Design review of a minibinder against human Mucin-6

The target was human Mucin-6 (MUC6), with this sequence: GHCSLEGGSFVTTFDARPYRFHGTCTYILLQSPQLPEDGALMAVYDKSGVSHSETSLVAVVYLSRQDKIVISQDEVVTNNGEAKWLPYKTRNITVFRQTSTHLQMATSFGLELVVQLRPIFQAYVTVGPQFRGQTRGLCGNFNGDTTDDFTTSMGIAEGTASLFVDSWRAGNCPAALERETDPCS

The starting binder had 89 residues: DTLREEAERLYDEARKLMEEAIRAFEAGNFEEAFRLAMEAGRLITEAIRLAAEAIKEGDTDPWTILLLRYAEWLADIVEEFIERVAEEL

Backbone model:
């Protein structure tokens, strides 16, 4: 399964459903019982221009009980707040420079993350077949059916991306709909 | 102990009880499976309440929100399992 986060806050799910959203928050991209230590992949978005409606990916975070690995657009990789030299290895995770413009996080549990640093900060998530039907988050549920990929954290399938995305926020930030109606943001 | 720490403890205990319930079900001990799953459901309901309360009181740590999301998912699994076990009773 493949999920992509491309410029302008474009997302394509594991079931190949494309969508776009506008938000400045941390979101749960992928959670699954297949990830050890209650792990999740998260995506951080922030404003990308003078317009408050333009947002882009600024970091990707792998969070578990043991690790908080942050790969950010300033090309710094941290774990639990400490900057790390690449290649960086834990028991199950290796982060290394794939090319001059790409970093890769490879794991023993079937998750692979490739982060393009330049010219635009983008991310590409690959999961093995053991994840089929066992994912939740912005990358969808990986069940081969695009009609329910917008399933919220409450288990409700939505027809619009905005409600779906807002349900997966992992931080204290305003909802995308609230942002669209706020004259000062 | 913080609200988040207690929620985490209850979530972990509920997960262990569900593992025991599934083993009992596979062994054909359906009344025991039901009892264990009901207890797991009670603990997970409290774990969800405590995690949500922590967030309401200002815990902005992404881990607390992730814990809540995993607890909610486990609660769904517990409910489906209880219904499945009830069919065998």
């Amino acid at each position: 399964g493949h999920c992509s986060l491309e410029g302008g806050s474009f997302v394509t799910t594991f079931d190949a459903r494309p969508y776009r959203f506008h938000g400045t928050c941390t979101y749960i991209l992928l959670q699954s019982p297949q990830l050890p230590e209650d792990g999740a992949l998260m995506a951080v978005y922030d404003k990308s221009g003078v317009s408050h409606s333009e947002t882009s990916l600024v970091a990707v975070v792998y969070l578990s009980r043991q690790d908080k690995i942050v790969i950010s657009q300033d090309e710094v990789v941290t774990n639990n707040g400490e900057a790390k030299w690449l290649p960086y290895k834990t028991r199950n995770i290796t982060v290394f420079r794939q090319t001059s413009t790409h970093l890769q996080m490879a794991t023993s549990f079937g998750l692979e993350l490739v982060v393009q640093l330049r010219p635009i900060f983008q991310a590409y998530v690959t999961v093995g077949p053991q994840f089929r039907g066992q994912t939740r988050g912005l990358c969808g549920n990986f069940n081969g059916d695009t009609t329910d990929d917008f399933t919220t954290s409450m288990g409700i399938a939505e027809g619009t991306a905005s409600l779906f995305v807002d349900s997966w926020r992992a931080g204290n930030c305003p909802a995308a709909l609230e942002r669209e109606t706020d004259p000062c943001s | 102990d913080t609200l988040r720490e207690e929620a985490e403890r209850l979530y972990d205990e509920a997960r262990k009880l569900m593992e025991e319930a599934i083993r009992a079900f596979e062994a054909g001990n359906f009344e025991e499976a039901f009892r264990l799953a009901m207890e797991a459901g009670r603990l997970i309901t409290e774990a969800i309440r405590l995690a949500a309360e922590a967030i309401k009181e200002g815990d902005t740590d992404p881990w607390t929100i992730l814990l809540l999301r995993y607890a909610e998912w486990l609660a769904d699994i517990v409910e489906e399992f209880i219904e499945r076990v009830a069919e065998e009773l």

The site consisted mostly of target loops around a hydrophobic patch of strand residues, Ile28, Ala40, Met42 and Leu63. The binder's third helix lay across it, running on to target Arg136, while its first helix faced target Asp38 and Arg65. All structures and outcomes here were computed, and none was checked by experiment. Each mutant was made from and compared with the template, meaning the best design up to that point.

Once Glu8Tyr + Asp76Glu was introduced, predicted binding became neither tighter nor weaker. On the first helix, Tyr8 lay against target Arg65 in place of a salt bridge, and binder Asp12 also lost its bridge to that arginine. On the third helix, the longer Glu76 kept the charge pairing with target Arg136. The starting design remained the template.

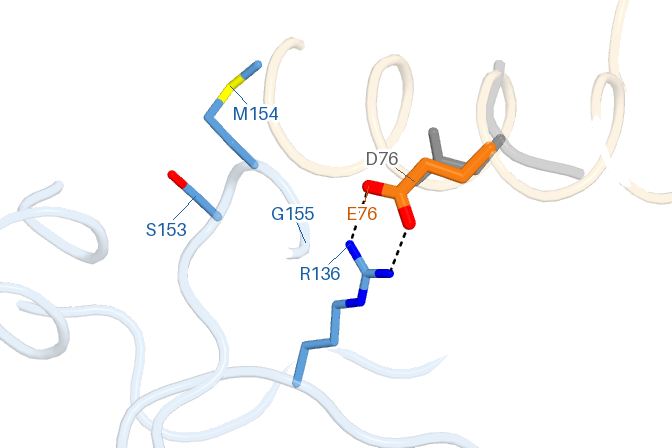
Asp76Glu near target Arg136, Ser153 and Met154, with the old side chain gray, the new one orange and target residues blue. These views use one predicted model apiece and draw its polar contacts as dashes; the discussion ignores those that don't recur across predictions.

In the Leu66Ile + Asp76Glu mutant, the modelled interaction was weakened. Binder Leu66 had rested on target Ala40, Met42 and Leu63. Isoleucine, which branches closer to the backbone, traded Leu63 for target Ile28 and gained a backbone hydrogen bond to target Gln31, while binder Thr60 left target Asn172. Glu76 kept its salt bridge, so a poorer fit in the hydrophobic patch was a plausible cause, though untested alone.

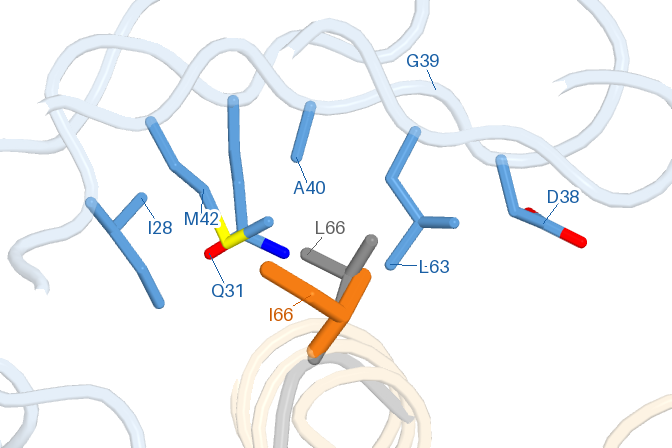
Leu66Ile among target Ile28, Gln31, Ala40, Met42 and Leu63.

In terms of predicted binding, Ile22Glu + Ile65Phe was an improvement, and it became the template. Position 22, on the first helix, had no lasting contact with the target before or after. On the third helix, Phe65 met target Ala170 and Gly171 as isoleucine had, and binder Arg69 gained a hydrogen bond to target Ser153. A flat ring may have suited these small loop residues, but the two swaps were not tested separately.

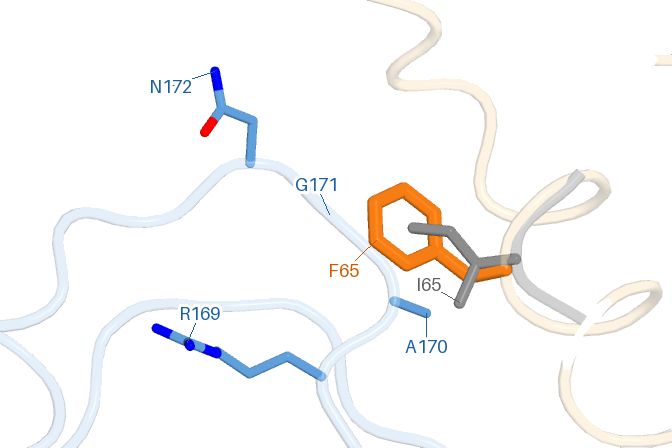
Ile65Phe beside the target loop from Arg169 to Asn172.

With Glu22Ile + Phe65Ile + Asp76Gln, the binder was predicted to become much weaker. Undoing the previous swaps was accompanied by lost contacts with target Gly171 and Asn172 and loss of the hydrogen bond to target Ser153. Neutral Gln76 offered target Arg136 only a hydrogen bond instead of a salt bridge. Since the drop exceeded the earlier gain, the negative charge at 76 probably mattered too.

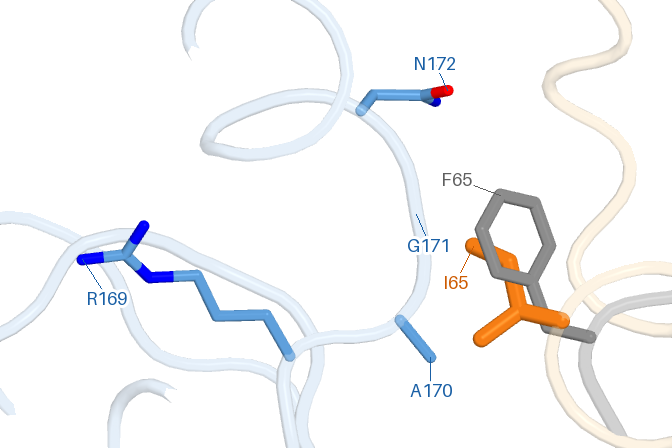
Phe65Ile beside target Arg169, Ala170, Gly171 and Asn172.

In the Asp12Gln + Leu66Met + Arg69Val + Asp76Trp mutant, the computed interaction was greatly weakened. The binder could not be placed reliably, so its new contacts were unknown. The swaps removed acids that had paired with target Arg65 and Arg136, replaced the leucine on the hydrophobic patch, and shortened a side chain that had reached target Ile28, Ser153 and Trp168. No one swap could be blamed.

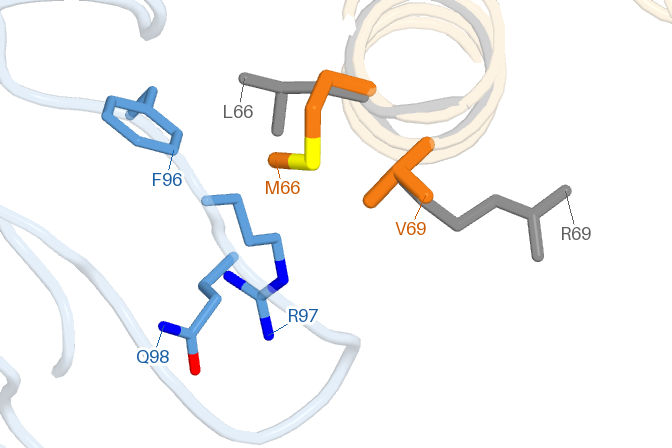
Leu66Met + Arg69Val, with the old binder laid onto the new pose, near target Phe96, Arg97 and Gln98.

For predicted binding, Arg15Lys + Tyr70Arg + Trp73Tyr was a large step backward. Lys15 kept the salt bridge to target Asp38. Arg70 also paired with Asp38, but lost the tyrosine's hydrogen bonds to the backbone of target Ser32 and Gly39 and brought positive charge near target Arg65. Binder Trp73 had spanned two target loops, Gln31 to Pro33 and Gln134 to Arg136, whereas the smaller Tyr73 reached only Arg136. Binder Asp76 lost its salt bridge as well. Reduced aromatic coverage was a likely contributor.

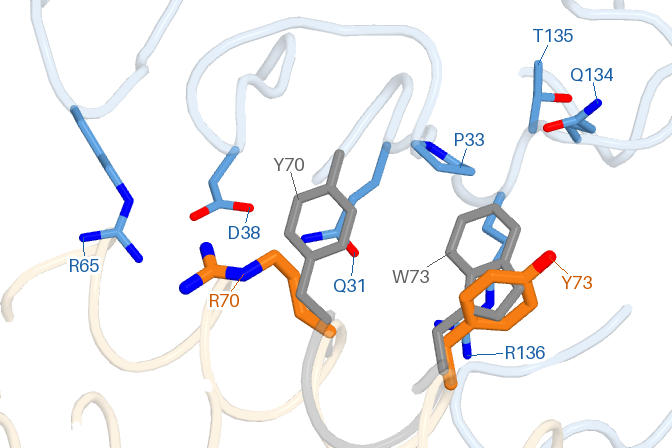
Tyr70Arg + Trp73Tyr with target Gln31, Pro33, Asp38, Arg65 and Arg136.

Once Met38Lys + Thr45Glu + Asp76Glu + Ala86Glu was introduced, the binder was predicted to bind more tightly, and all four swaps entered the template. Glu76 preserved the bridge to target Arg136. Positions 38 and 45 on the second helix and 86 on the third made no consistent target contact in either design. Charged residues generally suit exposed helix surfaces, but the contacts did not explain the gain.

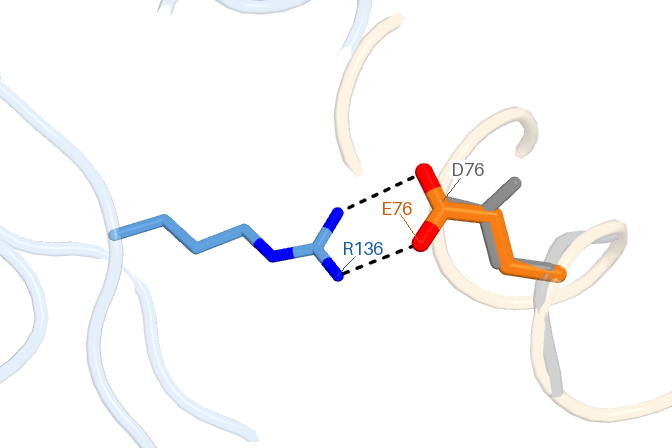
Asp76Glu opposite target Arg136.

In the Ala52Tyr mutant, the predicted interaction was preserved. Alanine on the second helix had made no regular contact, and the much larger tyrosine only grazed target Met154, probably too lightly to matter. The template stayed as it was.

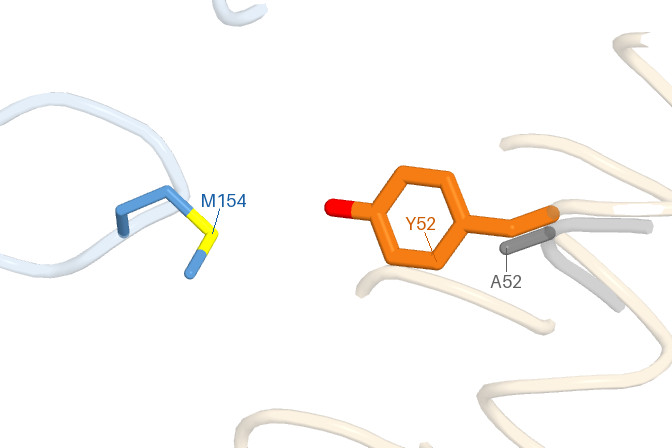
Ala52Tyr near target Met154.

In modelled binding, Leu50Glu + Phe65Tyr was neither a gain nor a loss, and it was not kept. Position 50, on the second helix, stayed out of the interface. Tyr65 retained target Ala170 and Gly171, reached target Arg169 and hydrogen bonded to the Gly171 backbone. Such a bond may merely have replaced one with water.

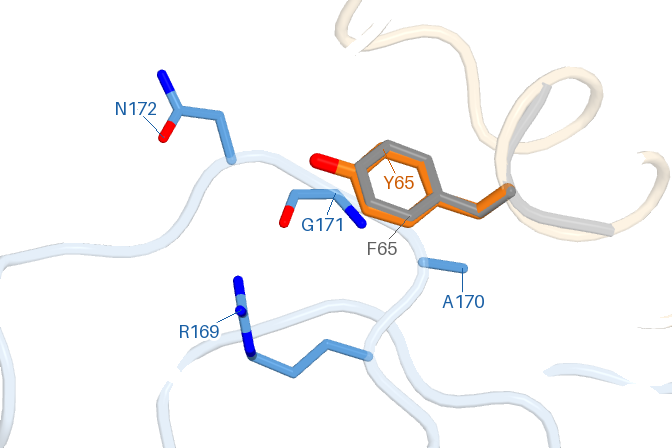
Phe65Tyr alongside target Arg169, Ala170, Gly171 and Asn172.

With Phe65Trp alone, the binder became weaker in the prediction. Tryptophan also added target Arg169 to the contacts of phenylalanine, but binder Arg69 exchanged its hydrogen bond to target Ser153 for one to the Arg169 backbone. New contacts appeared with target Asn172 and Met154 too. The larger ring may have disturbed the neighboring fit, and extra contacts evidently did not guarantee improvement.

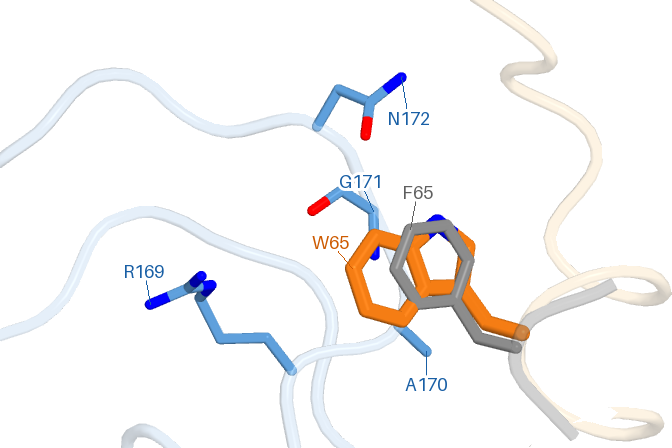
Phe65Trp against the target loop from Arg169 to Asn172.

In the Glu72Leu + Trp73Gln + Glu76Val mutant, the expected interaction was severely weakened, and no dependable binding position emerged. On the third helix, Glu72 had only brushed target Ser153 and Met154, but Trp73 had covered two loops and Glu76 had paired with target Arg136. Losing both ring and charge was a plausible explanation, though their shares were unknown.

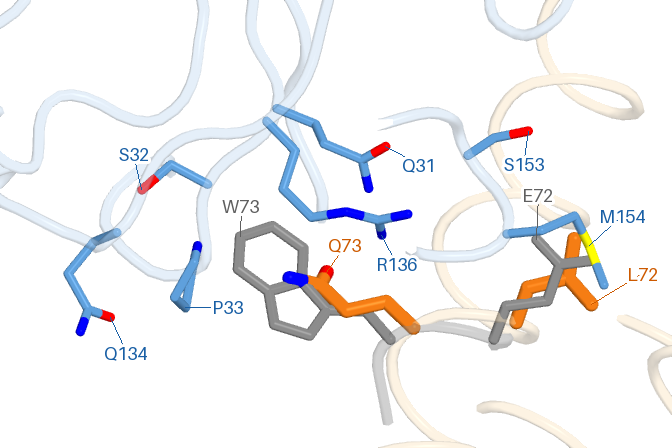
Trp73Gln + Glu72Leu near target Gln31, Pro33, Arg136, Ser153 and Met154.

In terms of predicted binding, Arg4Glu + Glu8Asp was level with the template, which was retained. Position 4 stayed clear of the target, and the shorter Asp8 still paired with target Arg65. Binder Asp12 and Arg15 lost their bridges to target Arg65 and Asp38, suggesting that the first helix's charge network had some slack.

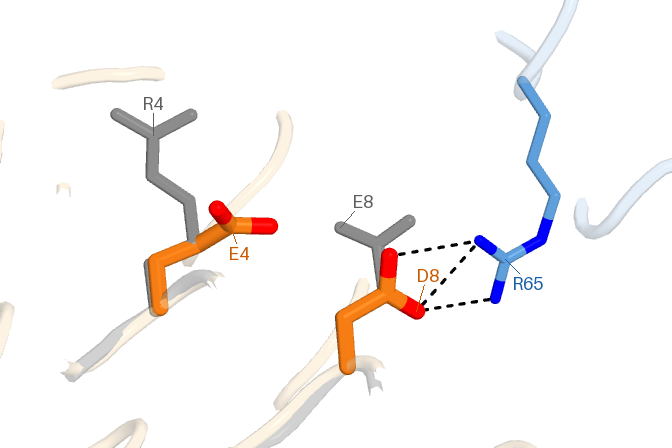
Glu8Asp + Arg4Glu with target Arg65.

Once Tyr11Phe + Leu50Glu was introduced, predicted binding became slightly tighter, and both swaps were carried forward. Without the hydroxyl, position 11 on the first helix lost its hydrogen bond to target Asp38 and only skimmed that residue and target Arg65. Glu50 again lay outside the interface. The bond appeared dispensable, but the contacts left the small gain unexplained.

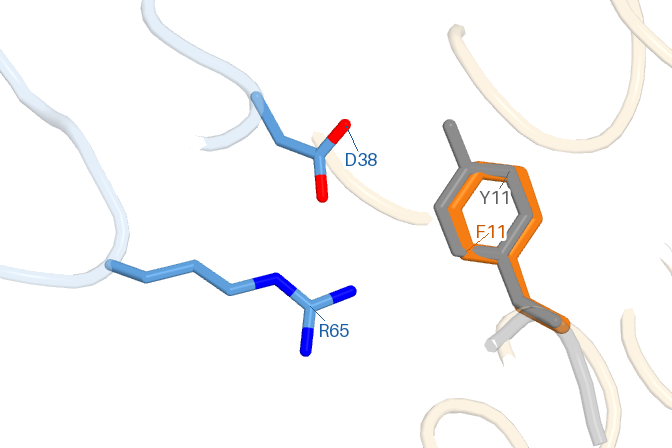
Tyr11Phe near target Asp38 and Arg65.

In the Trp63Asn mutant, the modelled interaction was greatly weakened, and the binder's placement became uncertain. Trp63, early in the third helix, had lain against target Asp38, Leu63 and Arg65. A small polar asparagine probably could not replace that broad surface, and this lone swap tied the loss to position 63.

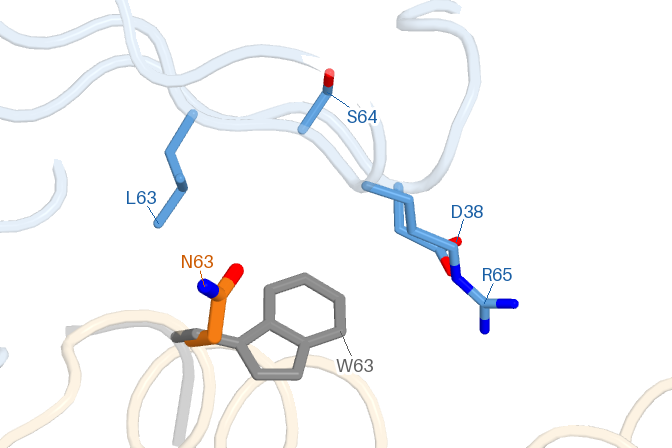
Trp63Asn beside target Asp38, Leu63, Ser64 and Arg65.

The best design overall carried Tyr11Phe + Ile22Glu + Met38Lys + Thr45Glu + Leu50Glu + Ile65Phe + Asp76Glu + Ala86Glu. It was predicted to bind far better than the start, with a confidently modelled interface.

Its sequence was: DTLREEAERLFDEARKLMEEAERAFEAGNFEEAFRLAKEAGRLIEEAIREAAEAIKEGDTDPWTFLLLRYAEWLAEIVEEFIERVEEEL

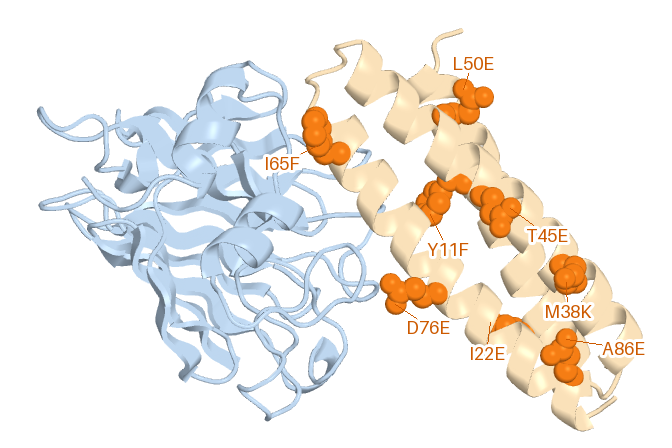
The final complex, with the target pale blue, the binder pale orange and side chains that differ from the start as orange spheres.

The predictions favored an interface carried by the binder's third helix. The clearest evidence was for a large aromatic, Trp63, against target Leu63 and Arg65, and for phenylalanine or tyrosine, rather than tryptophan, at 65 over target Ala170 and Gly171. Combined swaps pointed less directly to Leu66 on the hydrophobic patch, a long Arg69 reaching target Ser153 and Trp168, Tyr70 bonding to the target backbone, Trp73 across the two loops, and an acid at 76 facing target Arg136. The first helix tolerated more change, and charged residues away from the interface accompanied every gain. The predictions argued against shrinking the central aromatics, removing the charge at 76, or adding bulk simply to make more contacts.